Researcher: An isoleucine flanked by acidic loop residues marks this site on our target, a discoidin domain-containing protein from Planctomycetota.

The target sequence is MRRGTCLTTFGLMTAMLVGLAQAQEGLKPIEIKLPKPVFIGTPKNIPPGTTVEKETGKPRPPFMAPEGTTNVAAKKPVTSSCQEPIIGDLELVTDGDKEATDGSYVELPPGLQHVQLDLKADYSIYAIVVWHYHMDPRVYRDVVVQVADDADFISNVRTLFNNDHDNSAGLGIGKEREYFDTYEGRLIDAKGIKTRYVRLYSKGSTANDRNHYIEVEVYGKPTK

The starting minibinder, 64 residues long, is MPPAELRGREVRNAEELREFLERRIARAHKYGRSFTPKEMRRFRAAARKFGAEEELAYLFERAQ

Co-folded model of the target and the binder:
């Protein structure tokens, strides 16, 4: 009859370990619907000293987030430093079309530009994924991603990503690496931060001085 | 006639579509662009929806 006591004690310890593992494993891979892979070649005209993120030749590792995390940016309102893009309309940034064909993208004028998402509610956000223009070999060097509590970006502004090494955008010196924009998009860990507003700054690329956005996705859950 | 949504803008009739197209053409031309194939398809579809494709054909020609 000591087997029952031993099994109960072992079962209790096993249940505790499984419970701790399940709490840690309450995270699931987010499901990002990727556009078709494209060969984009090697970027040209990369300035000396640029520290581009190393390409591994392998798919991006799964990003883990709490169960029930979804793209909360889908079809949400978009504003910008330029309300009348050269190409497209700001709503393309959240319309779900990531194929970048036939002009399915936003082109903004030269200089520092931004797009801003109003999620319409507070969310705990875990990942932001941006596609600028992944049909060309382009490196993005002056990207700053911020969140704030208000649409004017004056209350509780927090920087999630900054690869502007010389502060040419005037938003602080960043230490993130420059990146290629590929069909996988650039994923930014948002660390579960609570926010309603997301703003992405850019200042051209190695291809030209204009600003491009195909899609921005924000993976989050309603706050409780 | 139901409104057409043109990239998050509600356009309710052919007159509003004409004004929208004139603004978009002027902006595109300012930066040395023309309408993309997707823009052309969407805007022509909106014109057909309002029965205005022939009325607005001059704008589509100008946009190229």
């Amino acid at each position: 009859m000591r087997r029952g006591t031993c099994l109960t004690t072992f079962g209790l310890m096993t249940a505790m370990l499984v419970g701790l593992a399940q709490a840690q494993e309450g995270l699931k891979p987010i499901e990002i619907k990727l556009p078709k892979p494209v060969f984009i070649g090697t970027p040209k005209n990369i300035p000396p000293g640029t520290t581009v993120e190393k390409e591994t030749g392998k798919p991006r590792p799964p990003f883990m987030a709490p169960e029930g995390t979804t793209n909360v940016a889908a079809k949400k309102p978009v504003t910008s430093s330029c309300q009348e893009p050269i190409i497209g309309d700001l709503e393309l940034v959240t319309d779900g079309d990531k194929e970048a064909t036939d002009g399915s993208y936003v082109e903004l004028p030269p200089g520092l530009q931004h797009v801003q998402l109003d999620l319409k509610a507070d969310y705990s956000i875990y990942a932001i994924v941006v596609w600028h223009y992944h049909m060309d070999p382009r490196v993005y060097r002056d990207v700053v991603v911020q969140v704030a509590d208000d649409a004017d970006f004056i209350s509780n502004v927090r920087t999630l990503f900054n690869n502007d090494h010389d502060n040419s955008a005037g938003l602080g010196i960043g230490k993130e690496r420059e990146y290629f924009d590929t069909y996988e998009g650039r994923l930014i860990d948002a660390k579960g931060i609570k926010t309603r507003y997301v703003r992405l700054y850019s200042k051209g690329s190695t291809a030209n001085d204009r600003n491009h956005y195909i899609e921005v996705e924000v993976y989050g859950k309603p706050t409780k | 006639m139901p409104p057409a949504e043109l990239r998050g803008r509600e356009v309710r009739n052919a007159e509003e579509l004409r004004e929208f197209l004139e603004r978009r053409i002027a902006r595109a031309h300012k930066y040395g662009r023309s309408f993309t194939p997707k823009e052309m398809r969407r805007f022509r579809a909106a014109a057909r929806k309002f029965g205005a494709e022939e009325e607005l054909a001059y704008l589509f020609e100008r946009a190229q």

How is each change to the binder judged?

Modeller: Each round is compared with the reference, the best design so far. All structures and outcomes are computed predictions of the interface, not measurements.

Researcher: Is the p.Pro37His variant, in helix 2, predicted to be the better binder?

Modeller: No, predicted worse. Pro37 rests against target Asp102, and the histidine variant cannot be placed reliably. Proline's compact, rigid ring may suit this spot near the start of the helix.

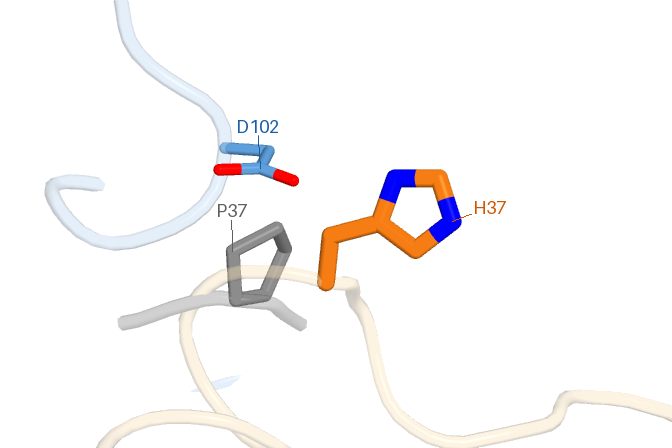
The p.Pro37His change beside target Asp102, with the old side chain gray, the new one orange and the target blue. The close-ups each come from a single predicted structure, whose polar contacts are dashed; the description keeps to bonds found in a majority of the models.

Researcher: Combining p.Arg24Phe, p.Arg27Val and p.Tyr31Glu in helix 1 with p.Pro37Val would impair recognition. True?

Modeller: True, as predicted, and no dependable pose emerges. In the reference, Arg24 pairs with target Asp89, Arg27 with target Glu84, Tyr31 lies against target Ile86, and Pro37 meets target Asp102. No single change can be blamed.

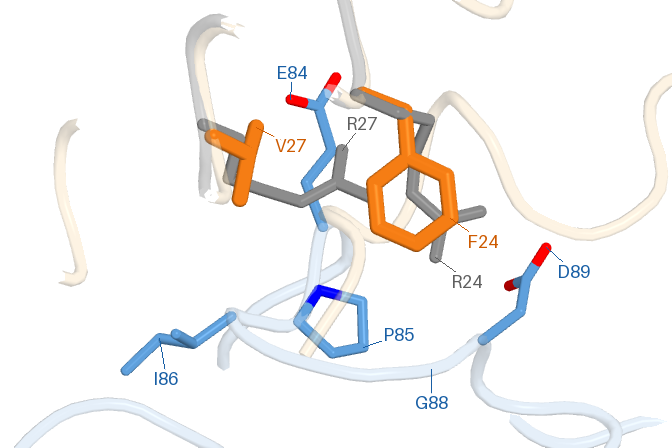
The p.Arg27Val and p.Arg24Phe changes, laid onto the earlier pose near target Glu84, Gly88 and Asp89.

Researcher: What does p.Arg27Ser alone do to affinity?

Modeller: It reduces predicted affinity. Arg27 packs against target Glu84, forms a salt bridge with it and hydrogen-bonds to its backbone. Small, polar serine may offer too little in exchange, though its placement is uncertain.

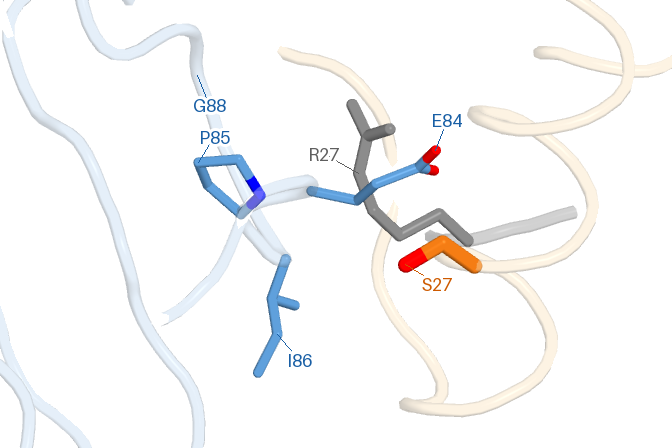
The p.Arg27Ser change near target Glu84, Pro85 and Ile86.

Researcher: Is p.Tyr31Met predicted to bind better?

Modeller: No, predicted worse. Tyr31 lies against target Ile86, Pro109 and Arg210, and its backbone hydrogen-bonds to that arginine. Methionine yields no trustworthy pose; perhaps a flexible chain cannot replace a broad, flat ring.

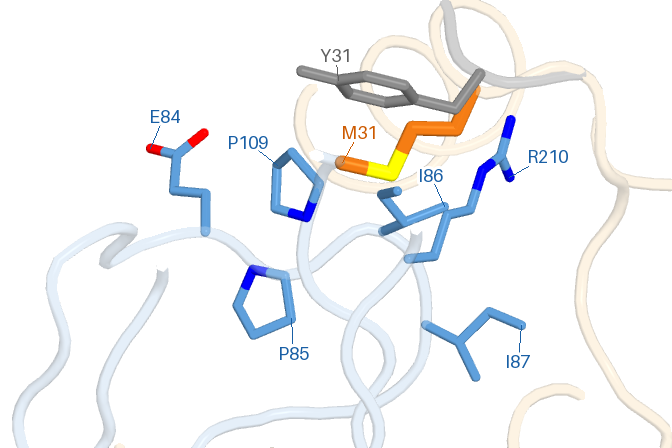
The p.Tyr31Met change, laid onto the earlier pose near target Ile86, Pro109 and Arg210.

Researcher: Together, p.Arg7Asn, p.Arg27Ala, p.Lys38Tyr and p.Glu39Met would impair recognition. True?

Modeller: True, predicted recognition suffers. In the reference, loop residue Arg7 touches target Asp89 and Arg27 holds target Glu84. In helix 2, Lys38 pairs with target Asp97 and Glu39 bonds to the backbone of target Gly88. The variant's position is unresolved, and the four effects cannot be separated.

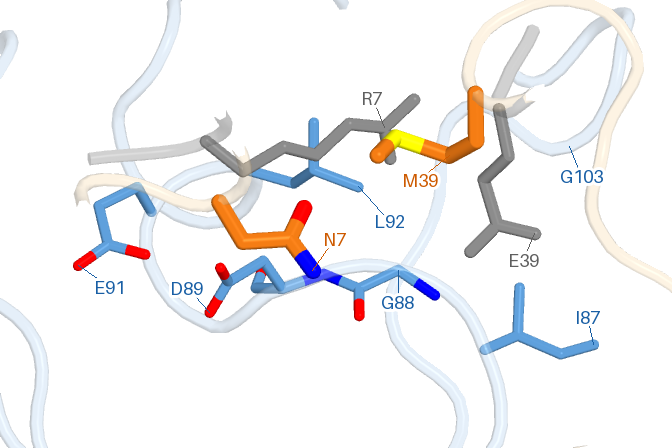
The p.Arg7Asn and p.Glu39Met changes, laid onto the earlier pose near target Gly88, Asp89 and Glu91.

Researcher: How does p.Phe43Tyr, in helix 2, affect affinity?

Modeller: It raises predicted affinity and becomes the reference. Phe43 has no steady target contact, whereas tyrosine, with its added hydroxyl, just reaches target Asp89. Binder Arg24 also trades its salt bridge with Asp89 for a hydrogen bond to the backbone of target Pro85. These shifts do not clearly explain the gain.

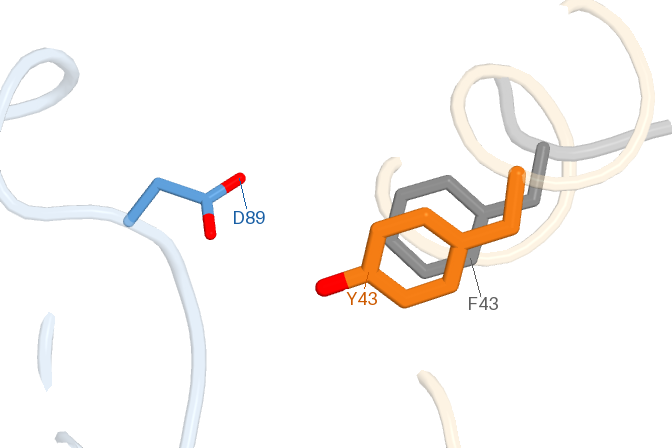
The p.Phe43Tyr change beside target Asp89.

Researcher: Is p.Tyr31Asp predicted to improve on this new reference?

Modeller: No, predicted far worse, with no reliable placement. Aspartate might seem a partner for target Arg210, but a short, charged side chain probably cannot replace the ring's packing against that residue and target Ile86.

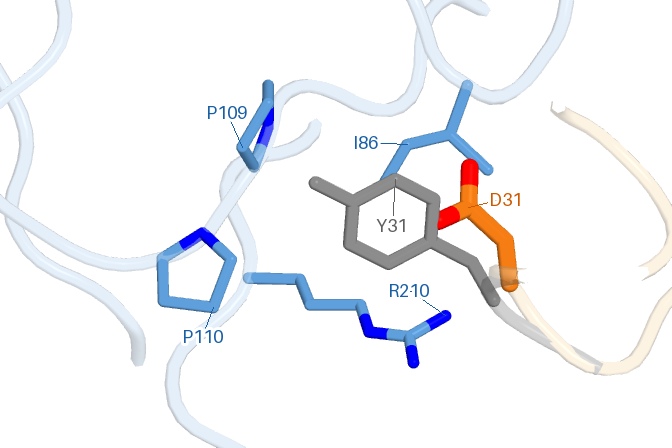
The p.Tyr31Asp change, laid onto the earlier pose near target Ile86 and Arg210.

Researcher: On its own, p.Arg7Asn would impair recognition. True?

Modeller: Not true; predicted recognition improves greatly, and the change is kept. Arg7 here pairs with target Asp89 and bonds to the target backbone at Pro85 and Gly88. Asn7 still touches Asp89 but bonds to the target backbone at Gln83 and Leu90, while its own backbone bonds to target Glu91. A short amide that both donates and accepts hydrogen bonds seems to fit closely.

Elsewhere, binder Arg24 gains salt bridges to target Glu84 and Asp89, and binder Arg42 meets target Leu92. The earlier combination containing this change evidently said little about its individual worth.

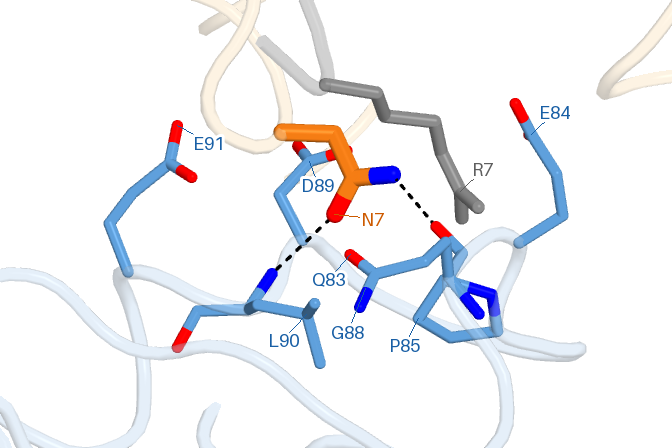
The p.Arg7Asn change among target Gln83, Asp89, Leu90 and Glu91.

Researcher: What do p.Gly8Asn, p.Arg23Lys, p.Arg33Ala and p.Glu39Met together do to affinity?

Modeller: They raise predicted affinity, and all four enter the reference. Loop residue Asn8 adds a hydrogen bond to the backbone of target Val78. Lys23, in helix 1, keeps the salt bridge to target Glu84. Loop residue Ala33 still touches target Ile87, giving up contact with target Ile86 and Glu107 but removing a positive charge near target Arg210. Met39 exchanges a hydrogen bond to target Gly88 for added packing on Ile87. Any of these could contribute.

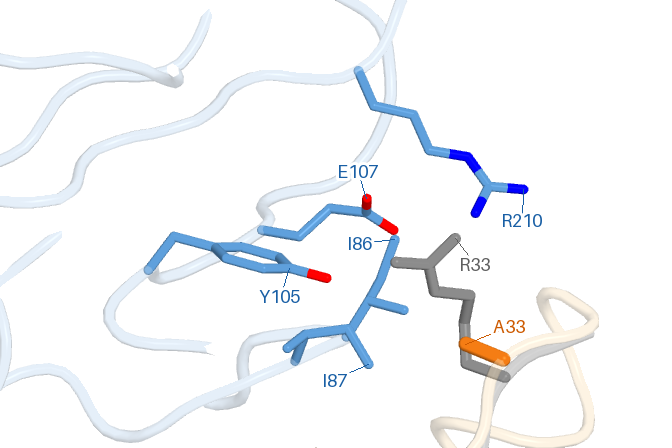
The p.Arg33Ala change near target Ile86, Ile87, Glu107 and Arg210.

Researcher: Is the p.Asn8Asp variant predicted to be the better binder?

Modeller: No, predicted worse. Its backbone still bonds to target Glu91, but the bond to the backbone of target Val78 disappears. Aspartate lacks the amide's hydrogen-bond donor and brings negative charge to an acidic surface, and either could matter.

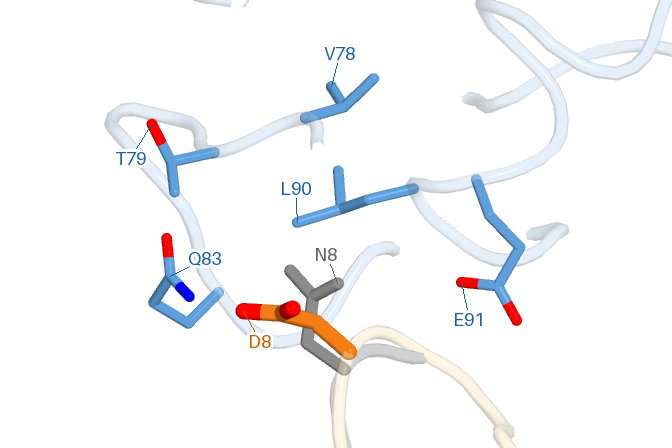
The p.Asn8Asp change near target Val78 and Glu91.

Researcher: In the loop before helix 2, p.Thr36Ile would impair recognition. True?

Modeller: True, and the predicted loss is large. Thr36 touches target Gly103, and isoleucine also reaches target Ile87 and Tyr105. However, binder Lys38 loses its backbone bond with target Asp102 and its contact with Gly103, while binder Arg41 loses its salt bridge to Asp102. The extra bulk may displace helix 2.

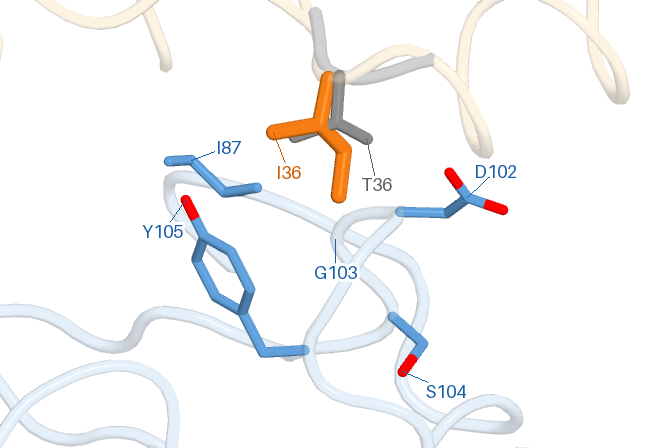
The p.Thr36Ile change near target Ile87, Asp102, Gly103 and Tyr105.

Researcher: What does going back with p.Lys23Arg do to affinity?

Modeller: It leaves predicted affinity about the same, so Lys23 stays. Both side chains lie against target Glu84 and form a salt bridge with it, suggesting that either positive group serves.

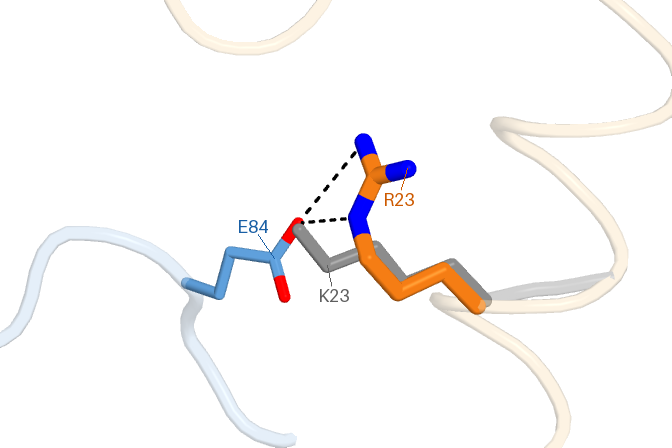
The p.Lys23Arg change beside target Glu84.

Researcher: Is a variant with p.Leu6His, p.Asn8Leu, p.Tyr31Gln and p.Thr36Asn predicted to bind better?

Modeller: No, predicted far worse, and it finds no convincing pose. Leu6, in the binder's first strand, only grazes target Glu91. Asn8, Tyr31 and Thr36 engage target Val78, Ile86 and Gly103 respectively. Losing the amide and the ring plausibly hurts, but this round isolates neither.

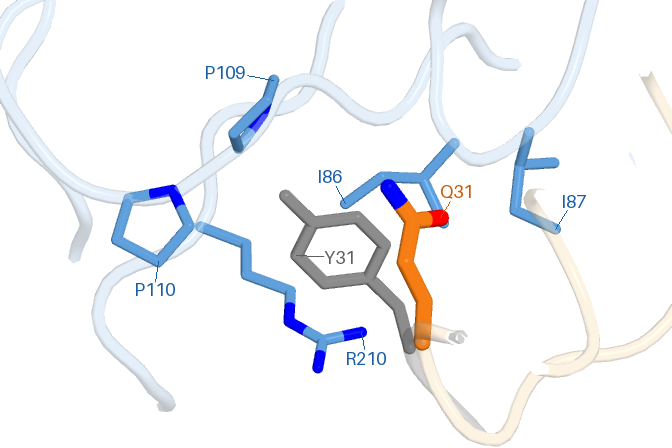
The p.Tyr31Gln change, laid onto the earlier pose near target Ile86 and Arg210.

Researcher: Combining p.Arg24Ile, p.Arg27Tyr, p.Ala33Leu and p.Ser34Ile would impair recognition. True?

Modeller: True, severely so in the prediction, and the binder adopts a different pose. The arginines' contacts with target Glu84, Pro85, Gly88 and Asp89 vanish. Binder Ile24, Tyr27 and Leu33 gather on target Phe39, while loop position 34, previously without a steady partner, bonds to the target backbone at Pro37 and Phe39. The added hydrophobic groups may favor another patch that does not repay the lost polar contacts.

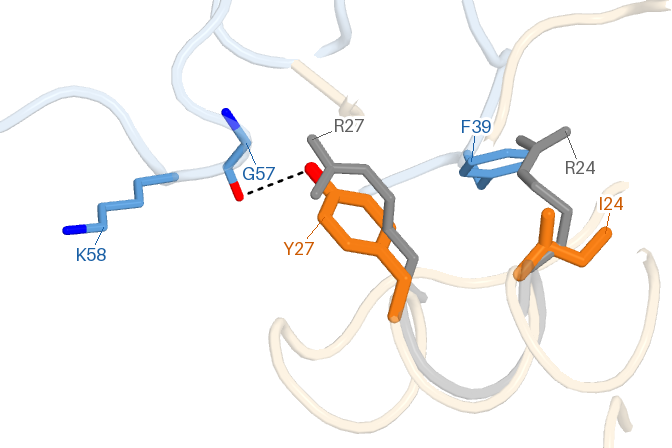
The p.Arg24Ile and p.Arg27Tyr changes near target Phe39 and Gly57, with the old binder laid onto the new pose.

Researcher: What does p.Asn7Phe do to affinity?

Modeller: It sharply reduces predicted affinity. Phenylalanine cannot make the amide's bonds to target Gln83 and Leu90, and merely brushes target Glu91. Binder Asn8 also loses its bonds to target Val78 and Glu91, so the disruption appears to spread along the loop.

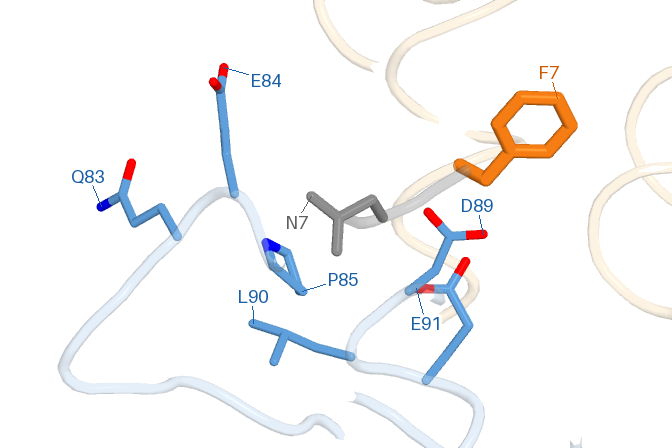
The p.Asn7Phe change near target Gln83, Leu90 and Glu91.

Researcher: Is p.Asn7Thr predicted to be the better binder?

Modeller: No, predicted far worse. Thr7 keeps its backbone bond to target Glu91 but loses target Gln83, Asp89 and Leu90, and binder Asn8 loses its own bond to Glu91. Being small and polar seems insufficient without the amide's reach and geometry.

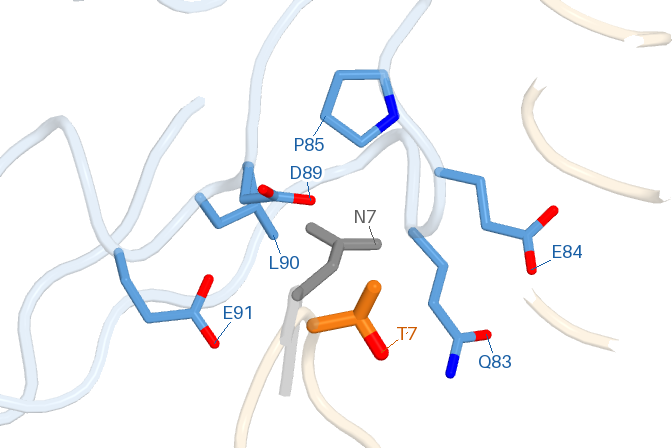
The p.Asn7Thr change near target Gln83, Asp89, Leu90 and Glu91.

Researcher: The change p.Tyr31Ile would impair recognition. True?

Modeller: True, predicted recognition falls steeply. Isoleucine still touches target Ile86, but the packing and backbone bond to target Arg210 go, as does binder Ala33's contact with target Ile87. The ring apparently spans a surface that a shorter, branched group cannot.

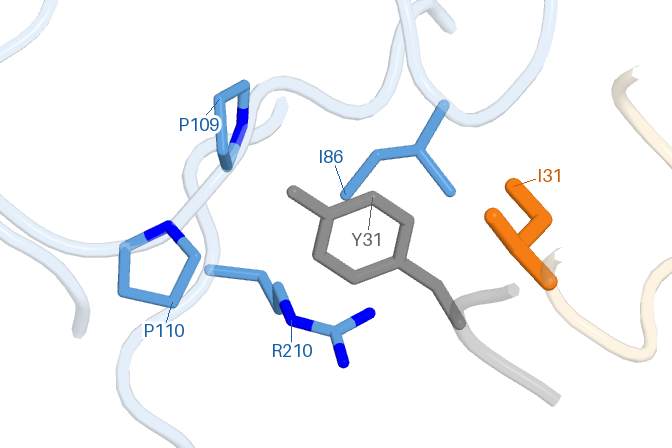
The p.Tyr31Ile change near target Ile86, Pro109 and Arg210.

Researcher: What does p.Arg27Val alone do to affinity?

Modeller: It leaves predicted affinity about level, and the reference keeps Arg27. Valine loses the hydrogen bond to target Glu84 and only skims that residue, Pro85 and Ile86, while binder Tyr31 gains contact with target Pro109. That may compensate. Serine fared worse, but in the starting design, so either the side chain or the surrounding interface could explain the difference.

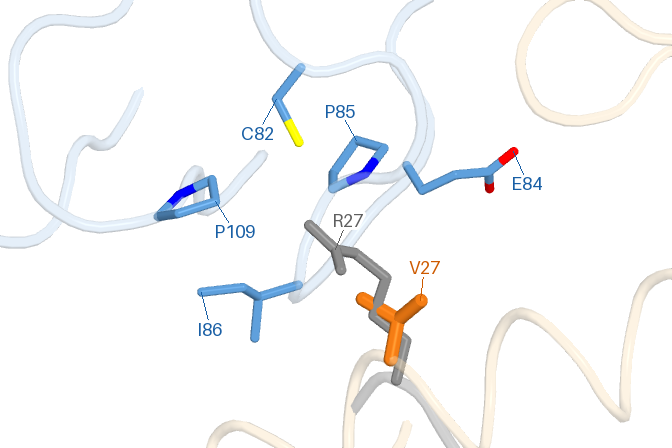
The p.Arg27Val change near target Glu84, Pro85, Ile86 and Pro109.

Researcher: Which design ranks best overall?

Modeller: The one carrying p.Arg7Asn, p.Gly8Asn, p.Arg23Lys, p.Arg33Ala, p.Glu39Met and p.Phe43Tyr. It is predicted to bind far better than the start, with a confidently modelled interface.

Its sequence is MPPAELNNREVRNAEELREFLEKRIARAHKYGASFTPKMMRRYRAAARKFGAEEELAYLFERAQ

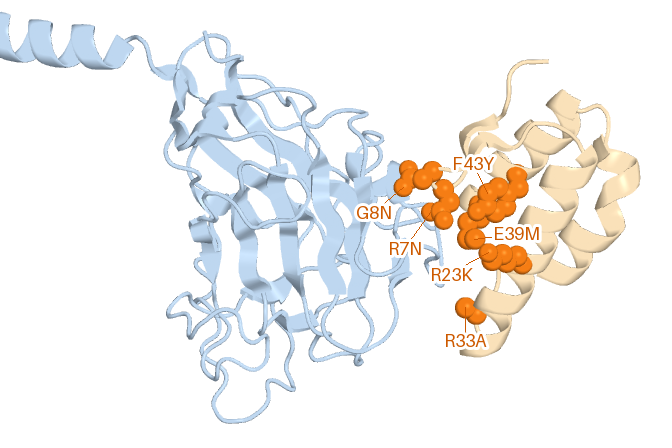
The whole final complex, with the target pale blue, the binder pale orange and side chains that differ from the start as orange spheres.

Researcher: What does this target want from a binder?

Modeller: The predictions favor hydrogen bonds to its exposed backbone, especially from asparagine at binder position 7, supported by another at 8. They favor tyrosine at 31, spanning target Ile86 and Arg210, and tyrosine over phenylalanine at 43, where it hydrogen-bonds to target Asp89 in the final model.

Positive binder residues meet the target's acids: Lys23 pairs with Glu84, Arg24 with Asp89, Lys38 with Asp95 and Asp97, Arg41 with Asp102, and Arg42 with Asp89 and Glu91. Binder Ala33 and Met39 cover target Ile87. Most of these are not tested singly, though 23 accepts lysine or arginine, and nearby 27 tolerates valine in the final design.

The predictions argue against replacing the amides at 7 and 8 or the ring at 31, placing isoleucine at 36 or histidine at 37, and making helix 1 and the following loop broadly hydrophobic.